# Reading a Nanobody Interface on a Bacterial HNH Endonuclease Domain

The surface in question is mostly helical. Isoleucines, a threonine and a tyrosine give it greasy and aromatic patches, and glutamates, asparagines and glutamines surround them with charge and polarity. A leucine in a loop and an asparagine in a strand sit at its edges. It belongs to an HNH endonuclease domain-containing protein from *Moraxella catarrhalis*; HNH domains are best known for cutting DNA. The binder is a nanobody, a single antibody domain that grips through three loops: CDR1, CDR2 and CDR3.

Both the structures and the verdicts on binding here come from computer prediction; nothing was measured in a lab.

Target sequence: MWVHNADCCKVTRANLEKQYGKMNNRYFGNNGEIYWVNPLTNKTEQINKITMINGKPHIKDPLTGKFEDAEKYKVAVDHILPKSYFTKDSRFSKLPKSVQNSIMNSLENLQPMLKSANSSKGSKTELGGKGWDTWKGRKVNADYKTYLQGIQININEQLQDAYKKHNIK

Starting nanobody sequence: EVQLVESGGGLVQAGGSLGLSCSASGLTLKYFRVGWYRQAPGKQREFVARISRTGSAKYADTVKGRFTISRDNAKNTVYLQMNSLKPEDTAVYYCSSRVSLEKRYWGQGTLVTVSS

Predicted complex (target, then binder):
Amino acid sequence: MWVHNADCCKVTRANLEKQYGKMNNRYFGNNGEIYWVNPLTNKTEQINKITMINGKPHIKDPLTGKFEDAEKYKVAVDHILPKSYFTKDSRFSKLPKSVQNSIMNSLENLQPMLKSANSSKGSKTELGGKGWDTWKGRKVNADYKTYLQGIQININEQLQDAYKKHNIK
Amino acid sequence: EVQLVESGGGLVQAGGSLGLSCSASGLTLKYFRVGWYRQAPGKQREFVARISRTGSAKYADTVKGRFTISRDNAKNTVYLQMNSLKPEDTAVYYCSSRVSLEKRYWGQGTLVTVSS
Repeated sequence: MWVHNADCCKVTRANLEKQYGKMNNRYFGNNGEIYWVNPLTNKTEQINKITMINGKPHIKDPLTGKFEDAEKYKVAVDHILPKSYFTKDSRFSKLPKSVQNSIMNSLENLQPMLKSANSSKGSKTELGGKGWDTWKGRKVNADYKTYLQGIQININEQLQDAYKKHNIK
Repeated sequence: EVQLVESGGGLVQAGGSLGLSCSASGLTLKYFRVGWYRQAPGKQREFVARISRTGSAKYADTVKGRFTISRDNAKNTVYLQMNSLKPEDTAVYYCSSRVSLEKRYWGQGTLVTVSS
């Protein structure tokens, strides 16, 4: 829950974690900043900064300088290895729920994204096949795809190890 | 073309130490988990250690406390420091990285011989 009182003012890392869940601490600043790895450049950049105005969260439009309601600039939580990758495999539901959550929702598998980027990425993976090619008519950065690929392979290996450990075929 | 090249193998007395390195060309290792494996004569290849993209390490029980895996992303290289070596550690050591569901790269290996 965001702090609504202008008198208490500071958007903390804890406030961001309440709104978006726990993630690698690289993604949240101490003053309302939200960072991402930009899929078009493969650089860590500020995606948004949350500011409290009259007790409500706002985001500054980087082009106009005007503050807008934070709901207008929706940041999504992305599963780097998409949820569907897990749920399409009938073996996944046979794992204990705690194991399912610890792998699928691990900090390594979560990142903030602009909602439009998250929707464009969808259920695509870099584990073979075409992967995530374009967003808004622009090519997804090749090093960014390799970045995703490395994480997805690691999560998949944890998943395969879990199936073996729990004797699931 | 992707190549992984191990170096640092050799002959060492029991109780000694040896450092291995794995350098890559054609592959940017910083994005991938990298592992060390070994194969003793007449035995199957076995896991030794691996290091995650972010630096977290895992070890086989037989080497815990004696071996340390590390990475230097600027040099595109992964290391295996082996201390308190035993004759049982004699093997060809391979580095490896899986980059897709279908593709895992292996180096050609470096021989480590531990004499009693």

Residues are numbered sequentially along each chain as shown, not by an antibody scheme.

## The starting grip

In the starting model, the binder's CDR1 does much of the work. Y31 hydrogen-bonds to the target's N42 and rests against T146 and Y147, F32 covers T146, Q149 and G150, and R33 pairs with N154 and E157. From CDR2, R53 lies against I151. From CDR3, R98 and R104 form salt bridges with E157, R98 also touches I153, the backbone of V99 hydrogen-bonds to Q149, and L101 meets L127 through both backbone and side chain.

Each candidate below changes the working design, meaning the best one so far. An edit is carried forward only if the prediction improves.

## R33, position 50 and the tip of CDR3

The first candidate carries R33Q, in CDR1. Following this edit, the binder is predicted to bind the target far less tightly, so R33 stays. The arginine had a hydrogen bond to the target's N154 and a salt bridge with E157. With glutamine, the model no longer settles on a confident placement of the binder. A likely reason is charge: glutamine is polar but neutral, so it cannot form a salt bridge with the acidic E157.

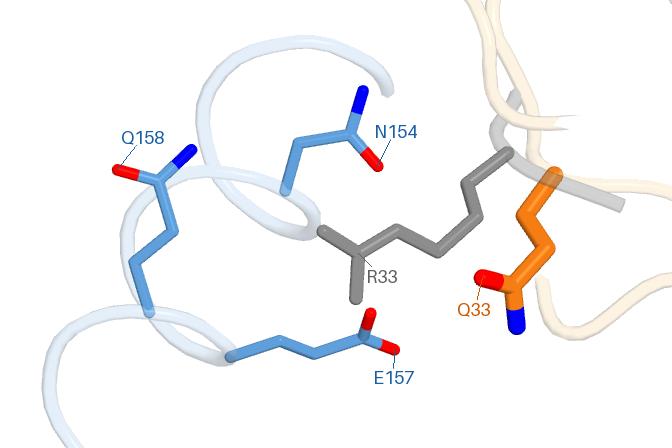
Close-up of R33Q, with the old side chain in gray, the new one in orange and the target's N154, E157 and Q158 in blue. The close-ups each come from a single predicted structure, whose polar contacts are dashed; a bond that most other predictions lack is treated as absent in the text.

The next candidate carries R50W, at the start of CDR2. The predicted effect is favorable for binding, by a plain margin, and W50 joins the working design. The contacts do not explain why. Neither the arginine nor the tryptophan holds a steady contact with the target, and the salt bridge between the binder's R33 and the target's E157 drops out of the model, although R33 keeps its hydrogen bond to N154.

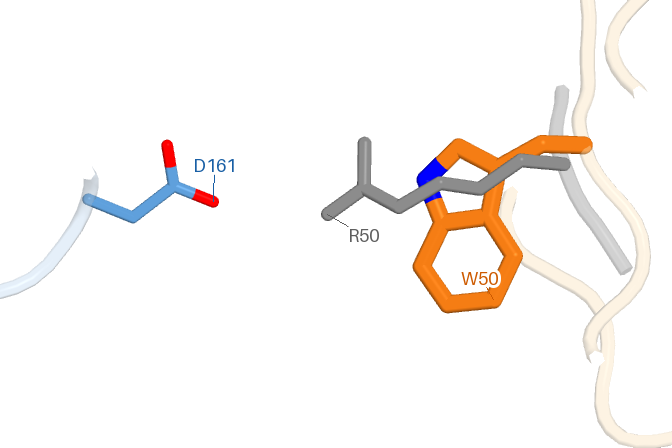
Close-up of R50W, with the target's D161 drawn.

In CDR3, the edit is S100F. With it, the association of binder and target seems to deteriorate badly in the prediction, and S100 is kept. The small serine sat against the target's L127, while the phenylalanine variant has no trustworthy docked arrangement. Size is the probable issue, since a large aromatic ring needs room that a serine-sized contact may not offer.

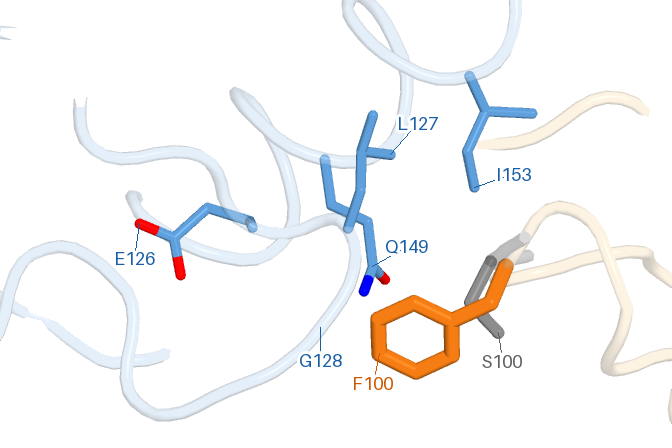
Close-up of S100F, with the target's E126, L127, G128, Q149 and I153 drawn.

## The tyrosine patch, I151 and L127

Back in CDR1, the edit is Y31H. One would expect this variant to bind the target much more weakly than the working design, which therefore keeps Y31. In the current model, the tyrosine rests against the target's T146 and Y147. Histidine also has a ring, but the prediction loses its confident pose. Histidine's smaller, more polar ring probably makes a poorer partner for this patch.

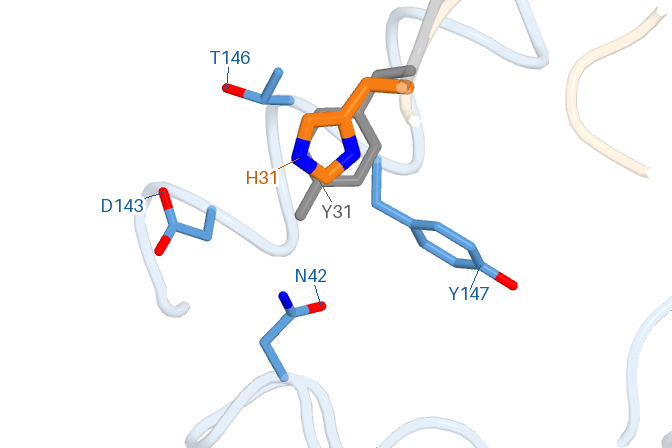
Close-up of Y31H, with the target's N42, D143, T146 and Y147 drawn.

The CDR2 edit R53F comes next. This binder is predicted to bind the target less tightly, a plain loss rather than a collapse, and R53 remains. In the working design, R53 forms a salt bridge with the target's E108 and lies against I151. Phenylalanine still covers I151 and adds contact with Y147, but it cannot pair with an acid, and no other binder residue is seen taking over E108. The added greasy contact apparently does not make up for that.

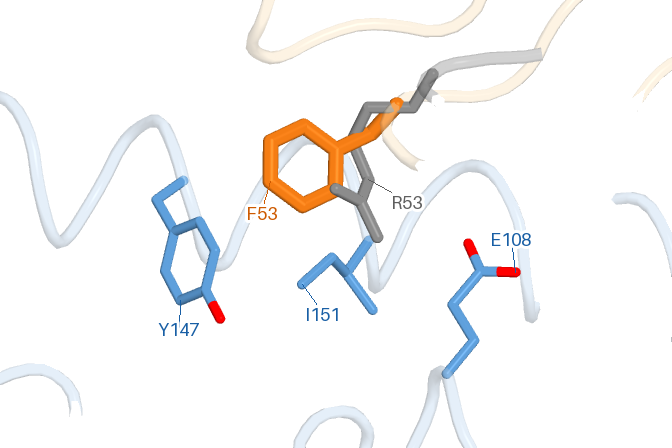
Close-up of R53F, with the target's E108, Y147 and I151 drawn.

Y31G strips the side chain from position 31 altogether. The predicted effect is strongly unfavorable for binding, and the tyrosine stays. Glycine has nothing with which to cover the target's T146 and Y147, which plausibly accounts for the model's failure to place the binder with confidence.

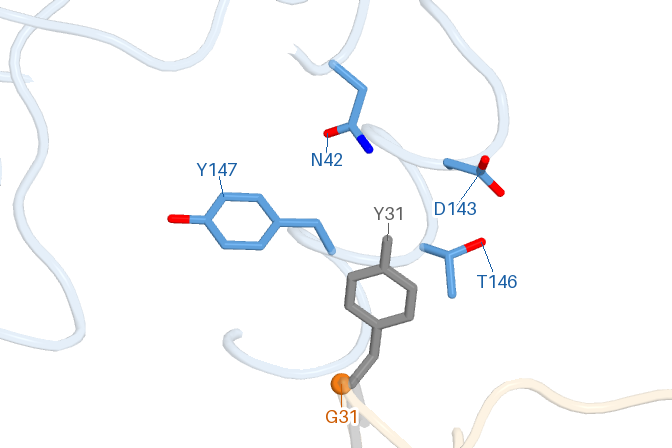
Close-up of Y31G laid onto the earlier design's pose, with the target's N42, D143, T146 and Y147 drawn.

In CDR3, L101F replaces one greasy side chain with a larger one. With this edit, the predicted association seems to deteriorate sharply, and L101 is retained. Leucine touches the target's L127 with its side chain, and the two residues also share a backbone-to-backbone hydrogen bond. The phenylalanine variant yields no reliable pose. Both residues are hydrophobic, so the added bulk is the more likely problem.

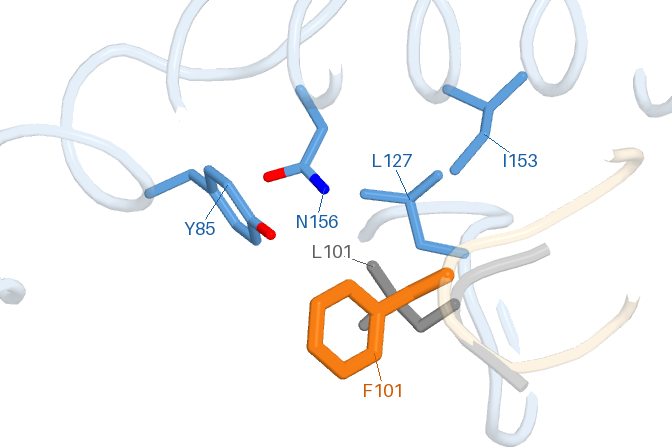
Close-up of L101F laid onto the earlier design's pose, with the target's Y85, L127, I153 and N156 drawn.

Y31L puts a greasy but non-aromatic side chain in CDR1. One would expect this variant to bind the target far more weakly than the working design, so the edit is dropped. Leucine could in principle cover some of the surface at T146 and Y147, yet the model finds no confident arrangement. Leucine lacks both the aromatic ring and the hydroxyl group of tyrosine, and hydrophobicity alone seems not to be enough.

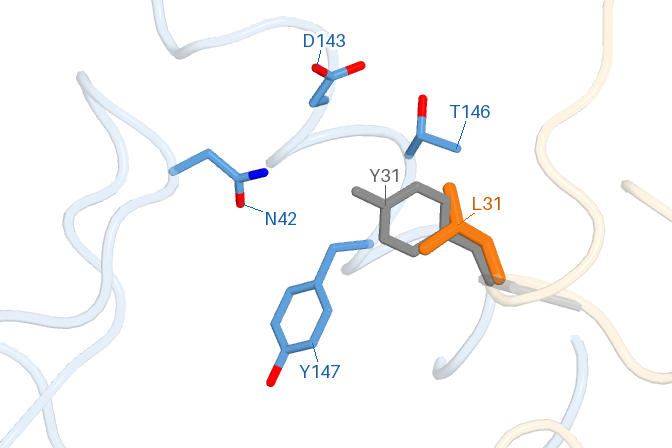
Close-up of Y31L laid onto the earlier design's pose, with the target's N42, D143, T146 and Y147 drawn.

At the far end of CDR3, R104D turns a positive charge into a negative one. Following this edit, the binder is predicted to bind the target much less tightly, and R104 stays. The contacts explain little of this, because R104 has no steady target partner in the current working design. It did pair with the target's E157 in the starting model, so a negative charge may be unwelcome on this side of the interface, but that is a tentative reading. The variant has no confident pose to inspect.

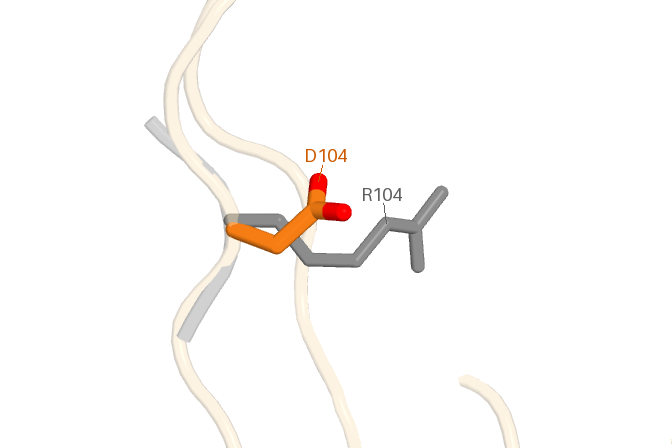
Close-up of R104D laid onto the earlier design's pose, with no target residue close enough to be drawn.

## The hydroxyl, the ring and the arginine of CDR1

Y31F is the most conservative edit at its position, removing only the hydroxyl group. Its predicted effect is nonetheless strongly unfavorable for binding, and the tyrosine is kept. Phenylalanine retains the aromatic ring that could lie against the target's T146 and Y147, but confidence in the pose disappears. This suggests that the polar hydroxyl matters too, perhaps through the hydrogen bond to N42 seen in the starting model.

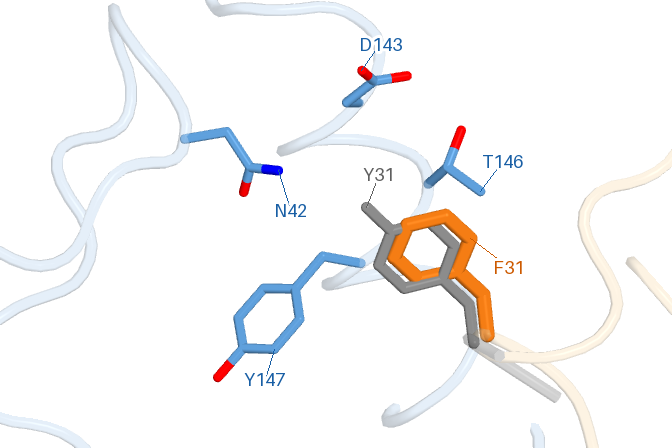
Close-up of Y31F, with the target's N42, D143, T146 and Y147 drawn.

Y31S does the reverse, keeping a hydroxyl but losing the ring. With it, the association seems to deteriorate heavily in the prediction, and Y31 remains. Serine is probably too small to replace tyrosine's contact with T146 and Y147, and once more the binder has no dependable placement.

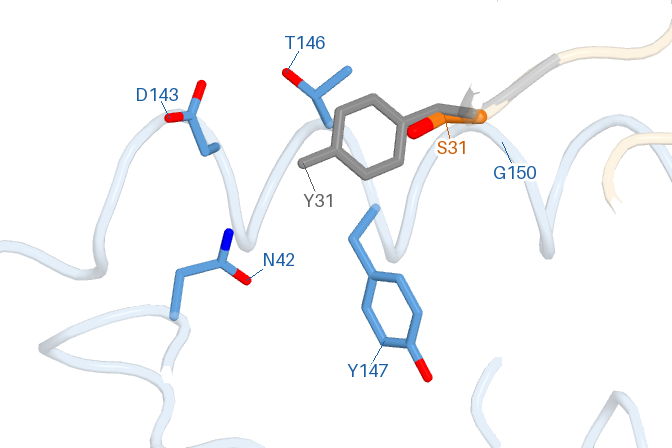
Close-up of Y31S laid onto the earlier design's pose, with the target's N42, D143, T146, Y147 and G150 drawn.

R33G removes the arginine side chain two positions along. One would expect this variant to bind the target far more weakly than the working design, so R33 stays. At this stage the arginine's listed contact is its hydrogen bond to the target's N154. Glycine has no side chain to offer one, and the model loses its confident pose, as it did with glutamine.

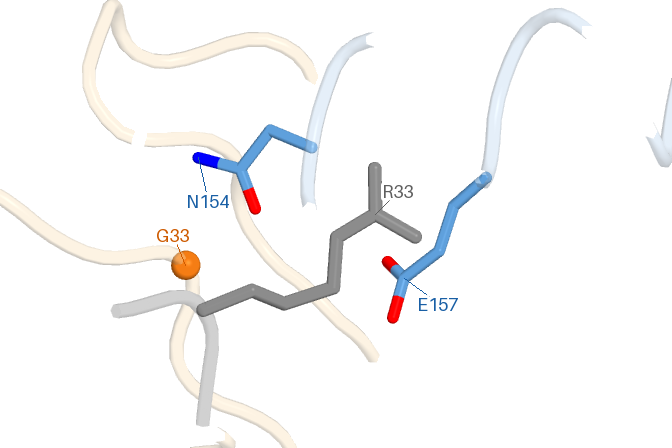
Close-up of R33G, with the target's N154 and E157 drawn.

## CDR2 beside E108 and I151

R53S swaps CDR2's long, charged arginine for a short, polar serine. Following this edit, the binder is predicted to bind the target far more tightly, and S53 joins W50 in the working design. The serine itself makes only slight contact with I151, and the arginine's salt bridge with E108 is gone. Its neighbors now fill in: S56 hydrogen-bonds to E108, T54 rests against I151, and in CDR1 R33 adds packing against N154. There are costs as well, since F32 loses its contact with Q149 and L101 its backbone hydrogen bond with L127. A plausible reading is that the smaller side chain leaves room for the rest of CDR2 to approach the target.

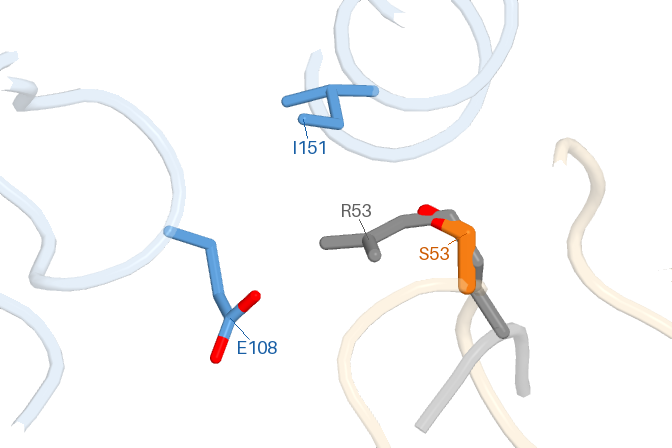
Close-up of R53S, with the target's E108 and I151 drawn.

W50R restores the original arginine at position 50 while leaving S53 in place. The predicted effect is strongly unfavorable for binding, so W50 stays. The tryptophan grazes the target's N154 and Q158, while the arginine has no steady contact. The wider change is in CDR2, where T54 no longer touches I151 and S56 no longer bonds to E108. Tryptophan may therefore help indirectly, by supporting the loop, though the contacts cannot prove it.

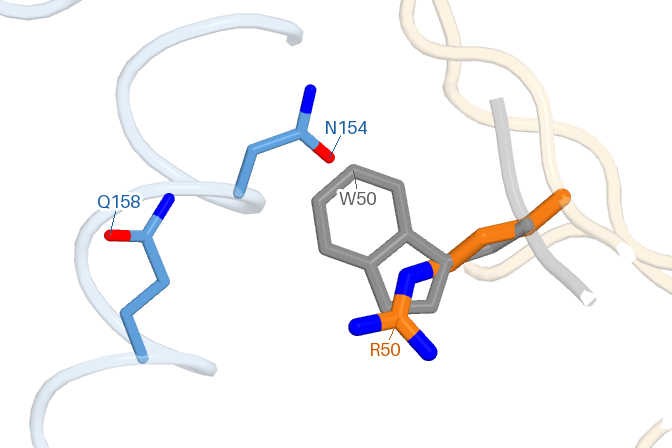
Close-up of W50R, with the target's N154 and Q158 drawn.

## The aromatic pair of CDR1

Y31M offers a long, flexible, greasy side chain in CDR1. With this edit, the predicted association seems to deteriorate severely, and the tyrosine is kept. In the current working design, Y31 again hydrogen-bonds to the target's N42 while resting against T146 and Y147. Methionine has neither a hydroxyl nor an aromatic ring, which probably explains why no confident pose emerges.

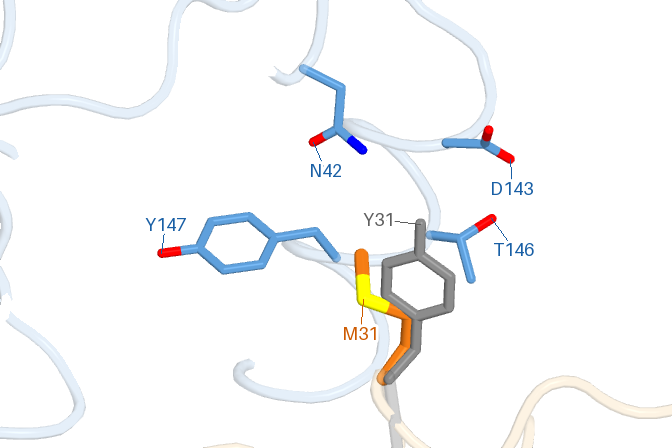
Close-up of Y31M laid onto the earlier design's pose, with the target's N42, D143, T146 and Y147 drawn.

F32T changes the neighboring aromatic residue. One would expect this variant to bind the target much more weakly than the working design, which keeps F32. The phenylalanine lies over the target's T146, G150 and I153. Threonine is smaller and more polar, so it likely covers too little of that patch, and the model can no longer place the binder with confidence.

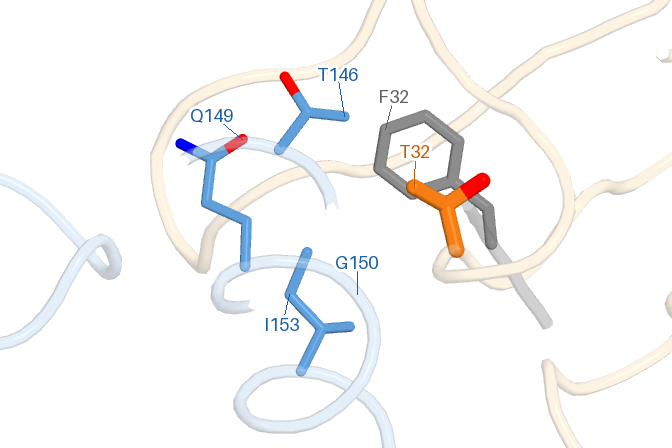
Close-up of F32T, with the target's T146, Q149, G150 and I153 drawn.

## The design that comes out ahead

The best design overall is R50W/R53S, predicted to bind far more tightly than the starting nanobody, with a confident modelled interface.

Final nanobody sequence: EVQLVESGGGLVQAGGSLGLSCSASGLTLKYFRVGWYRQAPGKQREFVAWISSTGSAKYADTVKGRFTISRDNAKNTVYLQMNSLKPEDTAVYYCSSRVSLEKRYWGQGTLVTVSS

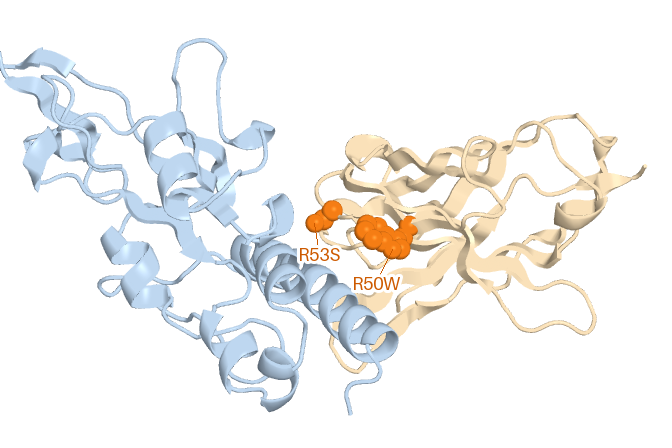
The whole final complex, with the target in pale blue, the binder in pale orange and the side chains that differ from the start shown as orange spheres.

## What this target wants from a binder

The predictions favor a CDR1 that keeps its aromatic pair and its arginine. Position 31 wants tyrosine, with a ring for T146 and Y147 and a hydroxyl within reach of N42. Histidine, glycine, leucine, phenylalanine, serine and methionine all fare far worse there, so neither half of tyrosine's chemistry appears to suffice alone. Position 32 favors a broad aromatic side chain over T146, G150 and I153, though only threonine was tried against it. Position 33 favors arginine facing N154 and E157, as both a neutral polar side chain and none at all fall far short.

In CDR2, the better choice at position 53 is small and polar, letting T54 and S56 engage E108 and I151. Arginine is workable there, and phenylalanine is worse. Tryptophan at position 50 helps with either arginine or serine at position 53, but its direct contacts are too slight to say why.

In CDR3, S100 and L101 sit close to L127, and phenylalanine is disfavored at both, so extra bulk is best avoided. R98 and R104 face the acidic E157 in the final model, which makes positive charge a sensible choice. Only R104 was tested, however, and only by reversing its charge. The broad advice is to keep CDR1 intact, keep CDR3 slim beside L127, and let a compact CDR2 come in close.